Engineer: How does a binder grip a surface where exposed hydrophobic side chains lie among charged ones? This site, on a response regulatory domain-containing protein, poses that problem for a 63-residue minibinder.

The target sequence is: MARILIVDDSPTETFRFREILTKHGYDVIEATNGADGVTMAQAELPDLVLMDVVMPGMNGFQATRQISKGKDTQHIPVVIVSTKDQATDRVWGKRQGACDYLTKPIDEQQLIDVIKELLS

The starting binder is: MSESELRIYRNLSKEELRELIEEFGYLRRNKKALEAFRRDYPGYTLKEVEEDIALFKELLKER

Computed backbone of the complex, before any changes:
């Protein structure tokens, strides 16, 4: 059973993602800010991270960089999920080490298809 | 580069690629513009801008 870390400071968004992921057979762990997300990725070594960008303190780009550069976490695919949808934001996400960038609102099937491809 | 690492770039449209090439070309020749750009994207280097222009042009040819 694959374990997915959700890093998002919105209870509403986190609830929706958890509902979708558990419905499709994934184990879910959650962090509510970027710093805790990095710590939890290091401690729990999830199989994939869904990373929101807009968060107070350490934003999702910064958290993605720390995960992608971490010796113990650099193998973990990070998918950015964000309302920021400029082409430059997507290029920047790639530069931080993200494997994919999905623009909110996220279609359930789109999310599951991306996760399945990255975990396959 | 793995297939998953290329996904973000492959999802850029022709129009987005043209806009990026134009914008990054401007950043390359205008130091003040690059400084302003770095406020939104800290740590983006001129070398990375040049690398990205070349990549965007290559991707545009594939479309």
């Amino acid at each position: 059973m694959a374990r997915i870390l959700i890093v998002d400071d919105s209870p509403t968004e986190t609830f929706r993602f958890r509902e979708i992921l558990t419905k499709h057979g994934y184990d879910v762990i959650e962090a509510t800010n970027g710093a805790d997300g990095v710590t939890m990725a290091q401690a729990e070594l999830p199989d994939l991270v869904l990373m929101d960008v807009v968060m107070p303190g350490m934003n999702g780009f910064q958290a993605t960089r720390q995960i992608s550069k971490g010796k113990d976490t650099q193998h973990i695919p990070v998918v950015i999920v964000s309302t920021k949808d400029q082409a430059t934001d997507r290029v920047w996400g790639k530069r931080q080490g993200a494997c994919d960038y999905l623009t909110k609102p996220i279609d359930e099937q789109q999310l599951i298809d991306v996760i399945k491809e990255l975990l396959s | 580069m793995s297939e998953s690492e290329l996904r973000i770039y492959r999802n850029l449209s022709k129009e987005e690629l043209r806009e990026l090439i134009e914008e990054f070309g401007y950043l390359r020749r205008n130091k003040k513009a690059l400084e302003a750009f770095r406020r939104d994207y800290p740590g983006y280097t001129l070398k990375e801008v040049e690398e990205d222009i070349a990549l965007f042009k290559e991707l545009l040819k594939e479309r």

Analyst: It has to cover the nonpolar patch while giving nearby charges partners or access to water. Here it covers the target's Val91 and Trp92 and pairs charges with Arg90, Arg95, Asp100 and Glu117. All structures and outcomes here are computed, so experiments might show something different.

Engineer: Would you expect I8R with L20V to help the binder engage the target?

Analyst: No, the pair is predicted to hinder engagement greatly. The binder's Ile8, in helix 1, nestles against the target's Arg90, Lys94 and Ala98 through Tyr101, while Leu20, in helix 2, covers the target's Ala87, Thr88 and Val91. The variant has no reliable placement. Added charge near basic residues, or reduced hydrophobic cover, could be responsible.

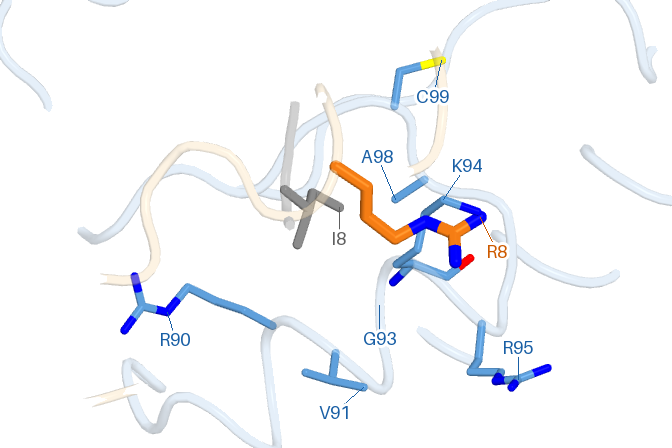
I8R overlaid on the earlier pose, with the old side chain gray, the new one orange, and target residues including Arg90 and Lys94 blue. Throughout, dashed lines are the polar contacts of just the one model drawn; the text follows the consensus of the predictions, so the two can differ.

Engineer: Is E51W bad news for binding?

Analyst: Yes, very bad news in the prediction. The binder's Glu51, in helix 4, forms a salt bridge with the target's Arg95. Tryptophan cannot supply that charge, which may be why no dependable complex emerges.

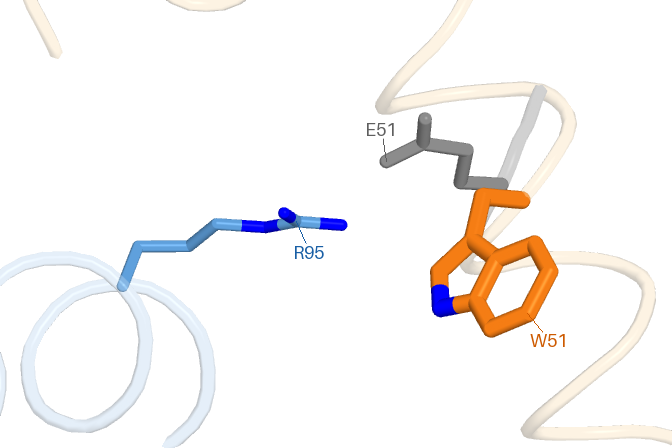
E51W beside the target's Arg95.

Engineer: What's the binding outcome of P42S?

Analyst: A predicted reduction. Proline and serine at this binder loop position both just graze the target's Trp92, and the binder's Tyr44 even gains contact with the target's Arg95. The contacts don't explain the loss; perhaps proline's rigidity helps shape the loop.

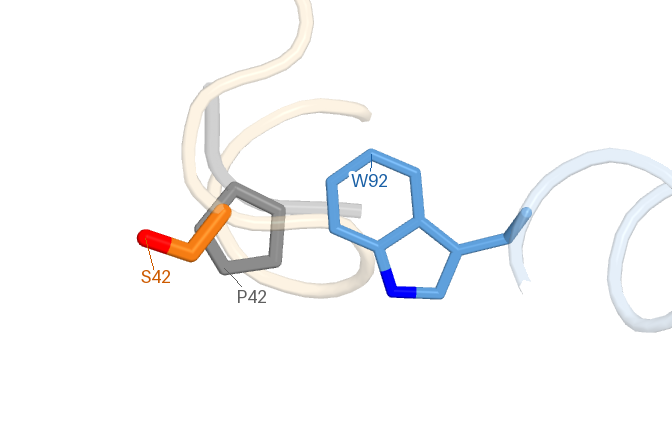
P42S beside the target's Trp92.

Engineer: Could Y44V boost affinity?

Analyst: No, it is expected to reduce binding sharply. Tyr44, in the same binder loop, rests against the target's Trp92. With valine the binding arrangement is uncertain, possibly because a short, branched side chain cannot replace the ring's surface.

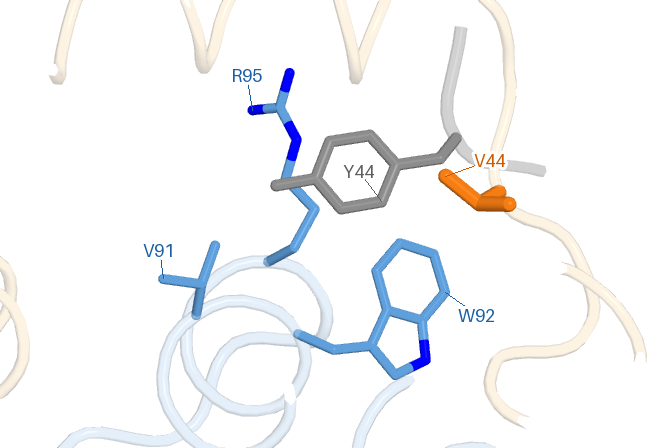
Y44V with the target's Val91, Trp92 and Arg95.

Engineer: Compared with the running best, does the version with I8M and Y44F bind better?

Analyst: No, predicted binding declines steeply, with no trustworthy placement. Methionine replaces the binder's well-packed Ile8 with a more flexible chain, and phenylalanine removes the hydroxyl from the ring that meets the target's Trp92. This trial cannot separate their effects.

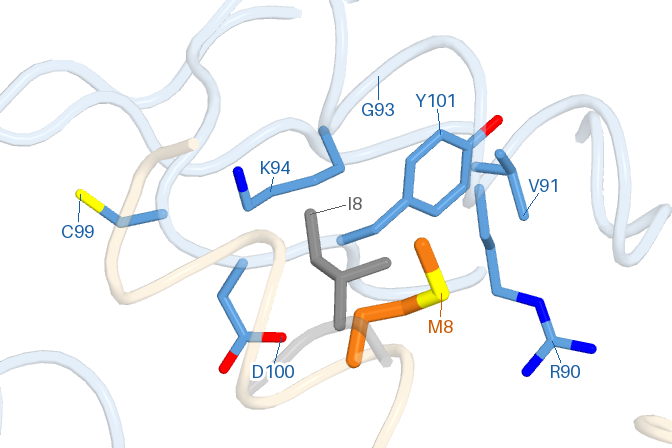
I8M overlaid on the earlier pose, near the target's Arg90, Lys94 and Tyr101.

Engineer: Would you expect Y9W to help engagement?

Analyst: No, it is predicted to hinder it. The binder's Tyr9, in helix 1, lies against the target's Val91 and Lys94, and so does tryptophan. The unchanged partners leave the loss unexplained, though the larger ring may fit less comfortably.

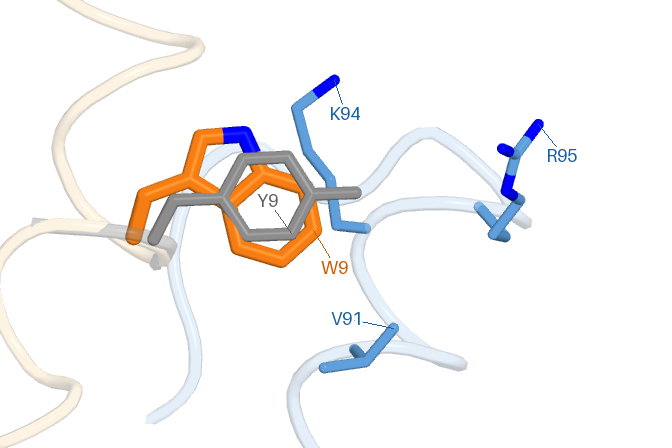
Y9W with the target's Val91, Lys94 and Arg95.

Engineer: Is E16H with D52E bad news?

Analyst: Yes, very bad news for modelled binding. The binder's Glu16, in helix 2, touches the target's Ala87 and pairs with Arg90, while Asp52, in helix 4, pairs with the target's Arg95. Histidine removes one negative charge and glutamate lengthens the reach of the other. Either could explain why the variant cannot be placed reliably.

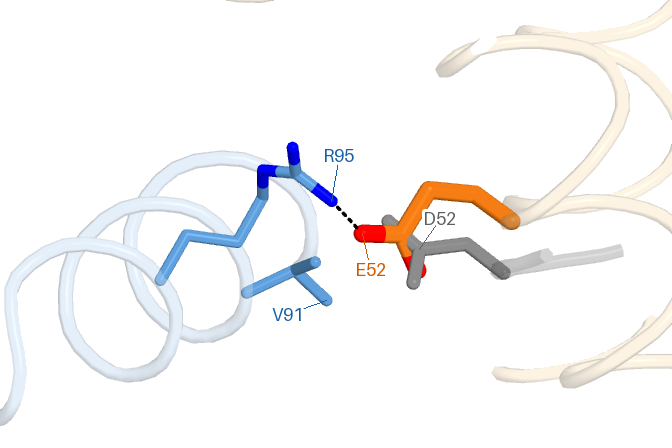
D52E with the target's Val91 and Arg95.

Engineer: What's the outcome of F24R with F37L?

Analyst: A large predicted reduction in binding. The binder's Phe37, in helix 3, presses on the target's Thr88, which Phe24, in helix 2, only brushes. The variant's contacts are uncertain. These rings might also support the binder's fold, but neither change is isolated.

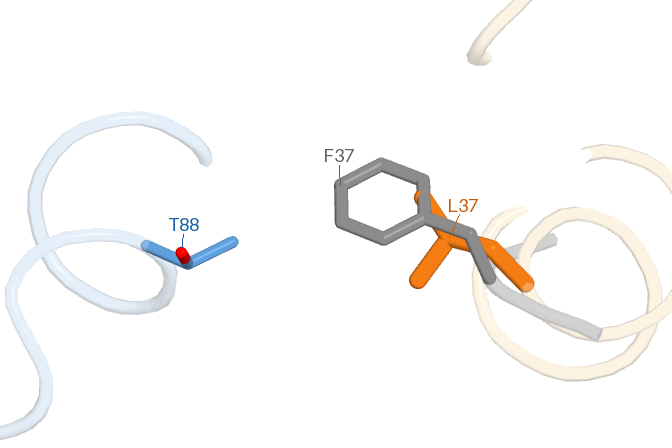
F37L overlaid on the earlier pose, beside the target's Thr88.

Engineer: Could D52Y strengthen binding?

Analyst: No, it is expected to weaken it greatly. Tyrosine removes the charge with which the binder's Asp52 holds the target's Arg95, and no convincing complex results. Together with the trial containing D52E, this suggests that a short acid suits the position.

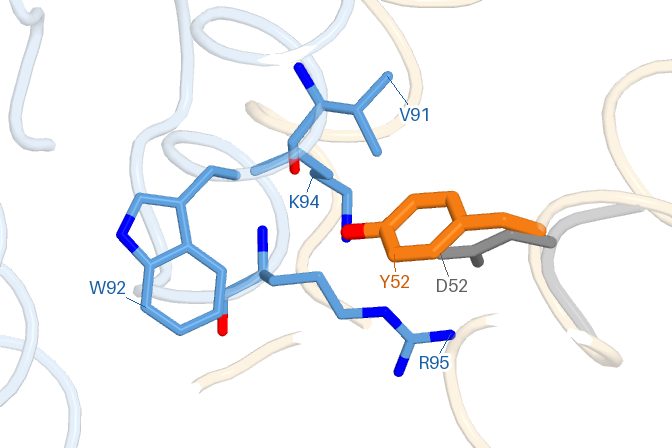
D52Y overlaid on the earlier pose, near the target's Trp92, Lys94 and Arg95.

Engineer: Does the Y44R version improve on the running best?

Analyst: No, computed binding declines severely. The binder loses the ring that meets the target's Trp92, and its placement becomes unclear. Since valine also fares badly here, aromatic packing probably matters, and the target's nearby Arg95 may additionally repel arginine.

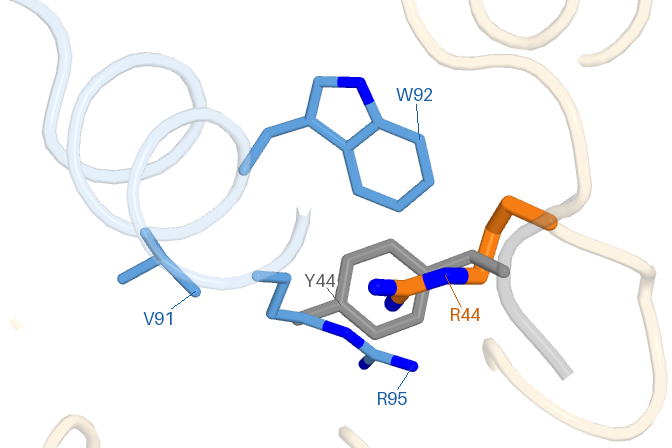
Y44R with the target's Val91, Trp92 and Arg95.

Engineer: Would you expect S4R to help the binder engage?

Analyst: Yes, it is predicted to help greatly, and it is carried forward as the running best. The binder's Ser4, in helix 1, touches the target's Cys99; arginine keeps that contact and reaches Leu118. Elsewhere, the binder's Tyr44 gains packing against the target's Val91 and Arg95. The longer side chain may extend the interface and subtly reseat the binder.

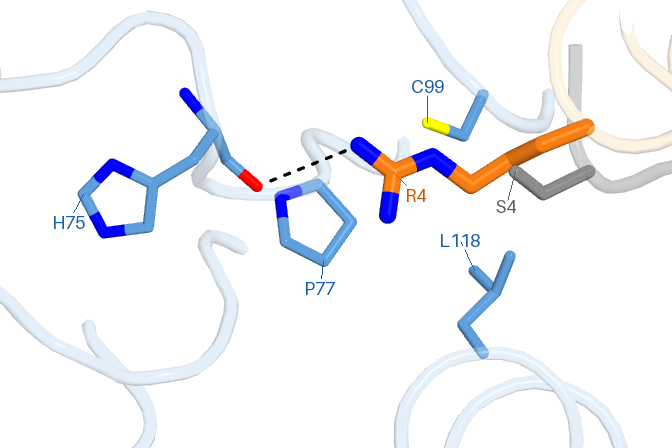
S4R with the target's His75, Pro77, Cys99 and Leu118.

Engineer: Is adding I8M and F24Y bad news?

Analyst: Yes, the predicted loss is large. The binder's Met8 keeps the target's Lys94, Ala98 and Cys99 but gives up Arg90, Asp100 and Tyr101. The binder's Phe24 sits against the target's Val91 in the running best, whereas Tyr24 merely skims it and Thr88. The binder's Tyr44 also leaves Val91. Thinner packing is a plausible cause.

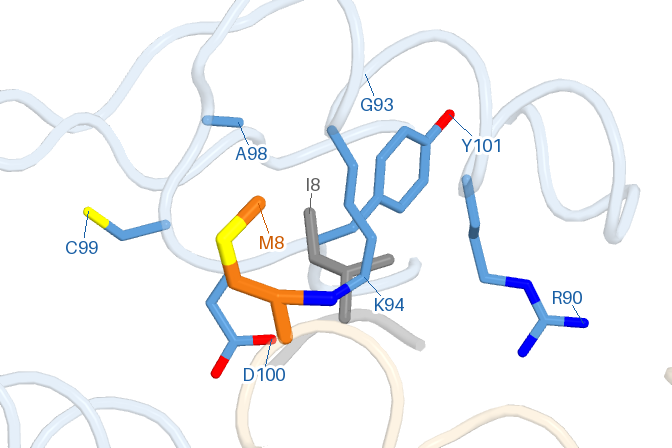
I8M with the target's Arg90, Lys94 and Ala98 through Tyr101.

Engineer: What's the binding outcome of E5Q with I8Y?

Analyst: A predicted improvement, so both join S4R in the running best. Binder position 5, in helix 1, hardly meets the target's Lys94 either way. Tyr8 keeps all of isoleucine's packing partners and adds hydrogen bonds to the backbone of the target's Arg90 and Lys94. That may drive the gain, although the changes are not separated.

The binder's Arg10 also gains a salt bridge to the target's Asp100, and its Leu12 meets the target's Arg90. Meanwhile, the binder's Arg4, Arg7 and Glu16 lose packing against the target's Cys99, Asp100 and Ala87, respectively.

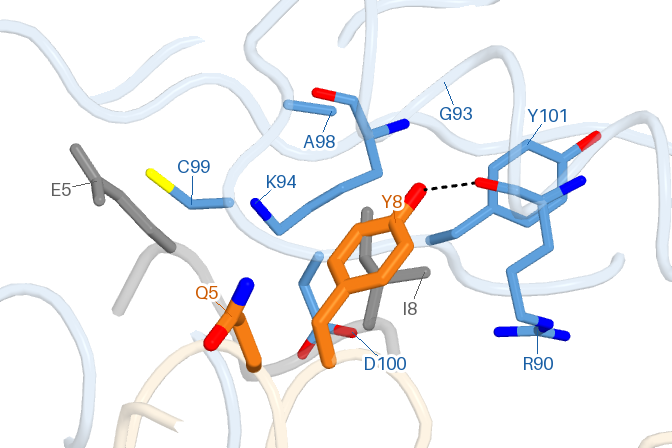
I8Y and E5Q with the target's Arg90, Lys94 and Ala98 through Tyr101.

Engineer: Could Y8M with F24Y boost affinity?

Analyst: No, the pair is expected to reduce it sharply. The binder's Met8 loses tyrosine's hydrogen bonds and contacts only the target's Lys94, while Tyr24 again loosens contact with the target's Val91. The binder's Leu20 also leaves Val91, and its Tyr41 loses a hydrogen bond to the target's Thr88. Gains elsewhere, including a salt bridge from the binder's Glu16 to the target's Arg90, apparently cannot compensate.

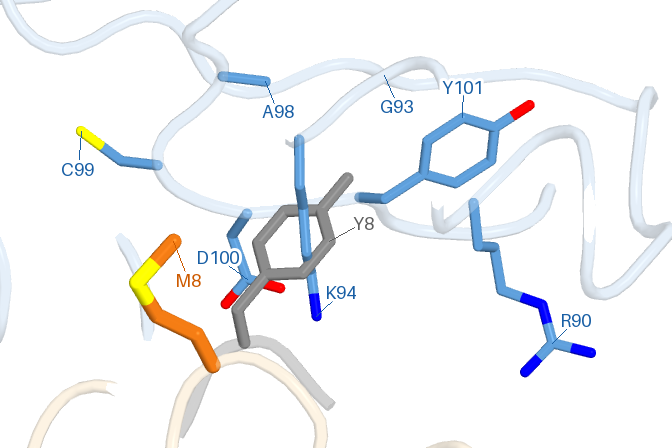
Y8M with the target's Arg90, Lys94 and Ala98 through Tyr101.

Engineer: Against the running best, does Y8M alone improve binding?

Analyst: No, predicted binding declines steeply. The binder's Met8 holds only the target's Lys94, through packing and a backbone hydrogen bond, and its Phe24 slips off the target's Val91. The binder's Arg10 and Glu16 gain salt bridges to the target's Glu117 and Arg90, respectively. This trial isolates position 8 and suggests that extra charge pairs cannot replace tyrosine's fit.

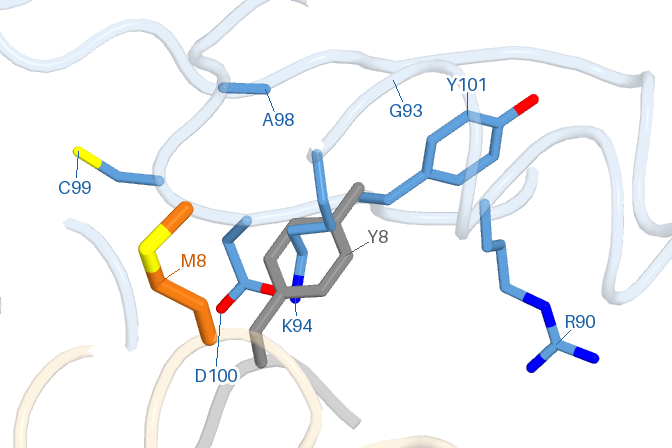
Y8M near the target's Arg90, Gly93, Lys94 and Tyr101.

Engineer: Would you expect Y8M with Y9F to help engagement?

Analyst: No, they are predicted to hinder it greatly. Here the binder's Met8 packs broadly and makes a backbone hydrogen bond with the target's Arg90. Phe9 keeps Tyr9's target partners, Arg90, Val91 and Lys94, and the binder's Asp52 and Leu55 gain contact with Lys94. Such extensive contacts explain the loss poorly, though Tyr8's side-chain hydrogen bonds are again missing.

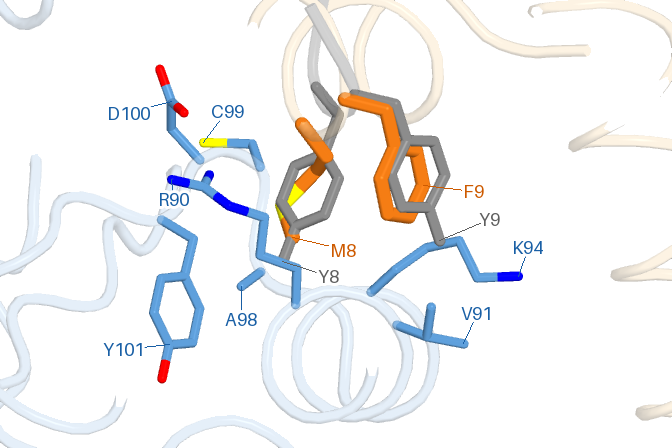
Y8M and Y9F with the target's Arg90, Val91, Lys94 and Tyr101.

Engineer: Is Y9F with Y44V bad news for binding?

Analyst: Yes, very bad news in the prediction. The binder loses Tyr9's hydroxyl and the Tyr44 ring that lies against the target's Trp92 and Arg95, leaving no reliable arrangement. Y44V alone has a similar effect on the starting design, so it could suffice; the effect of Y9F remains unknown.

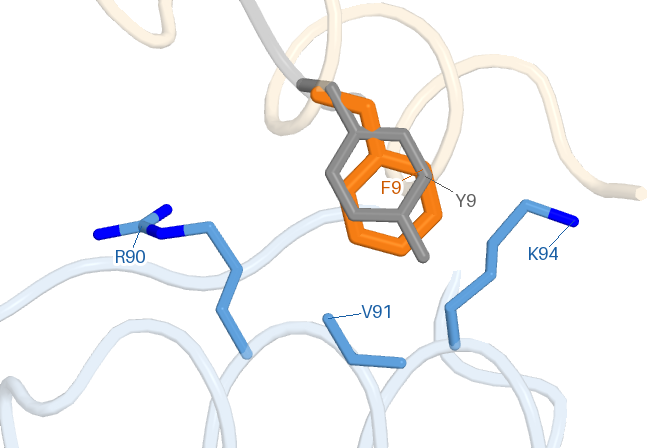
Y9F overlaid on the earlier pose, near the target's Arg90, Val91 and Lys94.

Engineer: Which design is best overall?

Analyst: The one carrying S4R, E5Q and I8Y, which has a confidently modelled interface and is predicted to bind far better than the start.

Its sequence is: MSERQLRYYRNLSKEELRELIEEFGYLRRNKKALEAFRRDYPGYTLKEVEEDIALFKELLKER

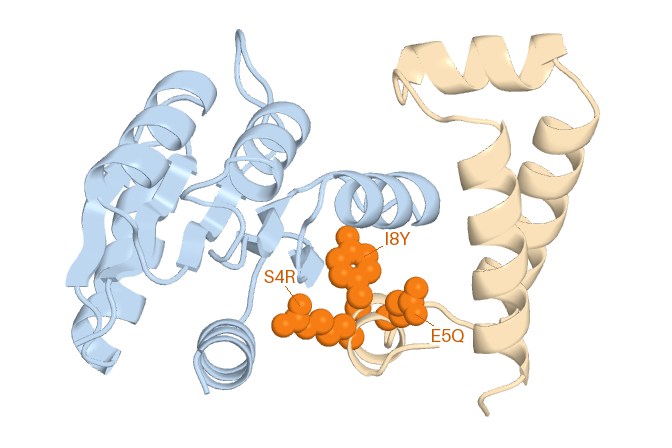
The whole final complex, with the target pale blue, the binder pale orange, and the side chains changed by S4R, E5Q and I8Y as orange spheres.

Engineer: What does this target want from a binder?

Analyst: The predictions favor tyrosine at binder position 8, packing between the target's helix and its Ala98 to Tyr101 stretch while hydrogen bonding to backbone. They favor hydrophobic cover for the target's Val91 from the binder's Tyr9, Leu20, Phe24 and Phe56, and aromatic rings at binder positions 41 and 44 against the target's Trp92, with Pro42 kept in that loop.

Around this core, they favor complementary charges: the binder's Glu48, Glu51 and Asp52 around the target's Arg95, and its Arg7 and Arg10 by the target's acidic Asp100 and Glu117. Arginine is also favored at binder position 4, although it is not among the final design's main contacts.

They argue against methionine at position 8, tryptophan at 9, valine or arginine at 44, and bulky aromatics replacing the acids at 51 and 52.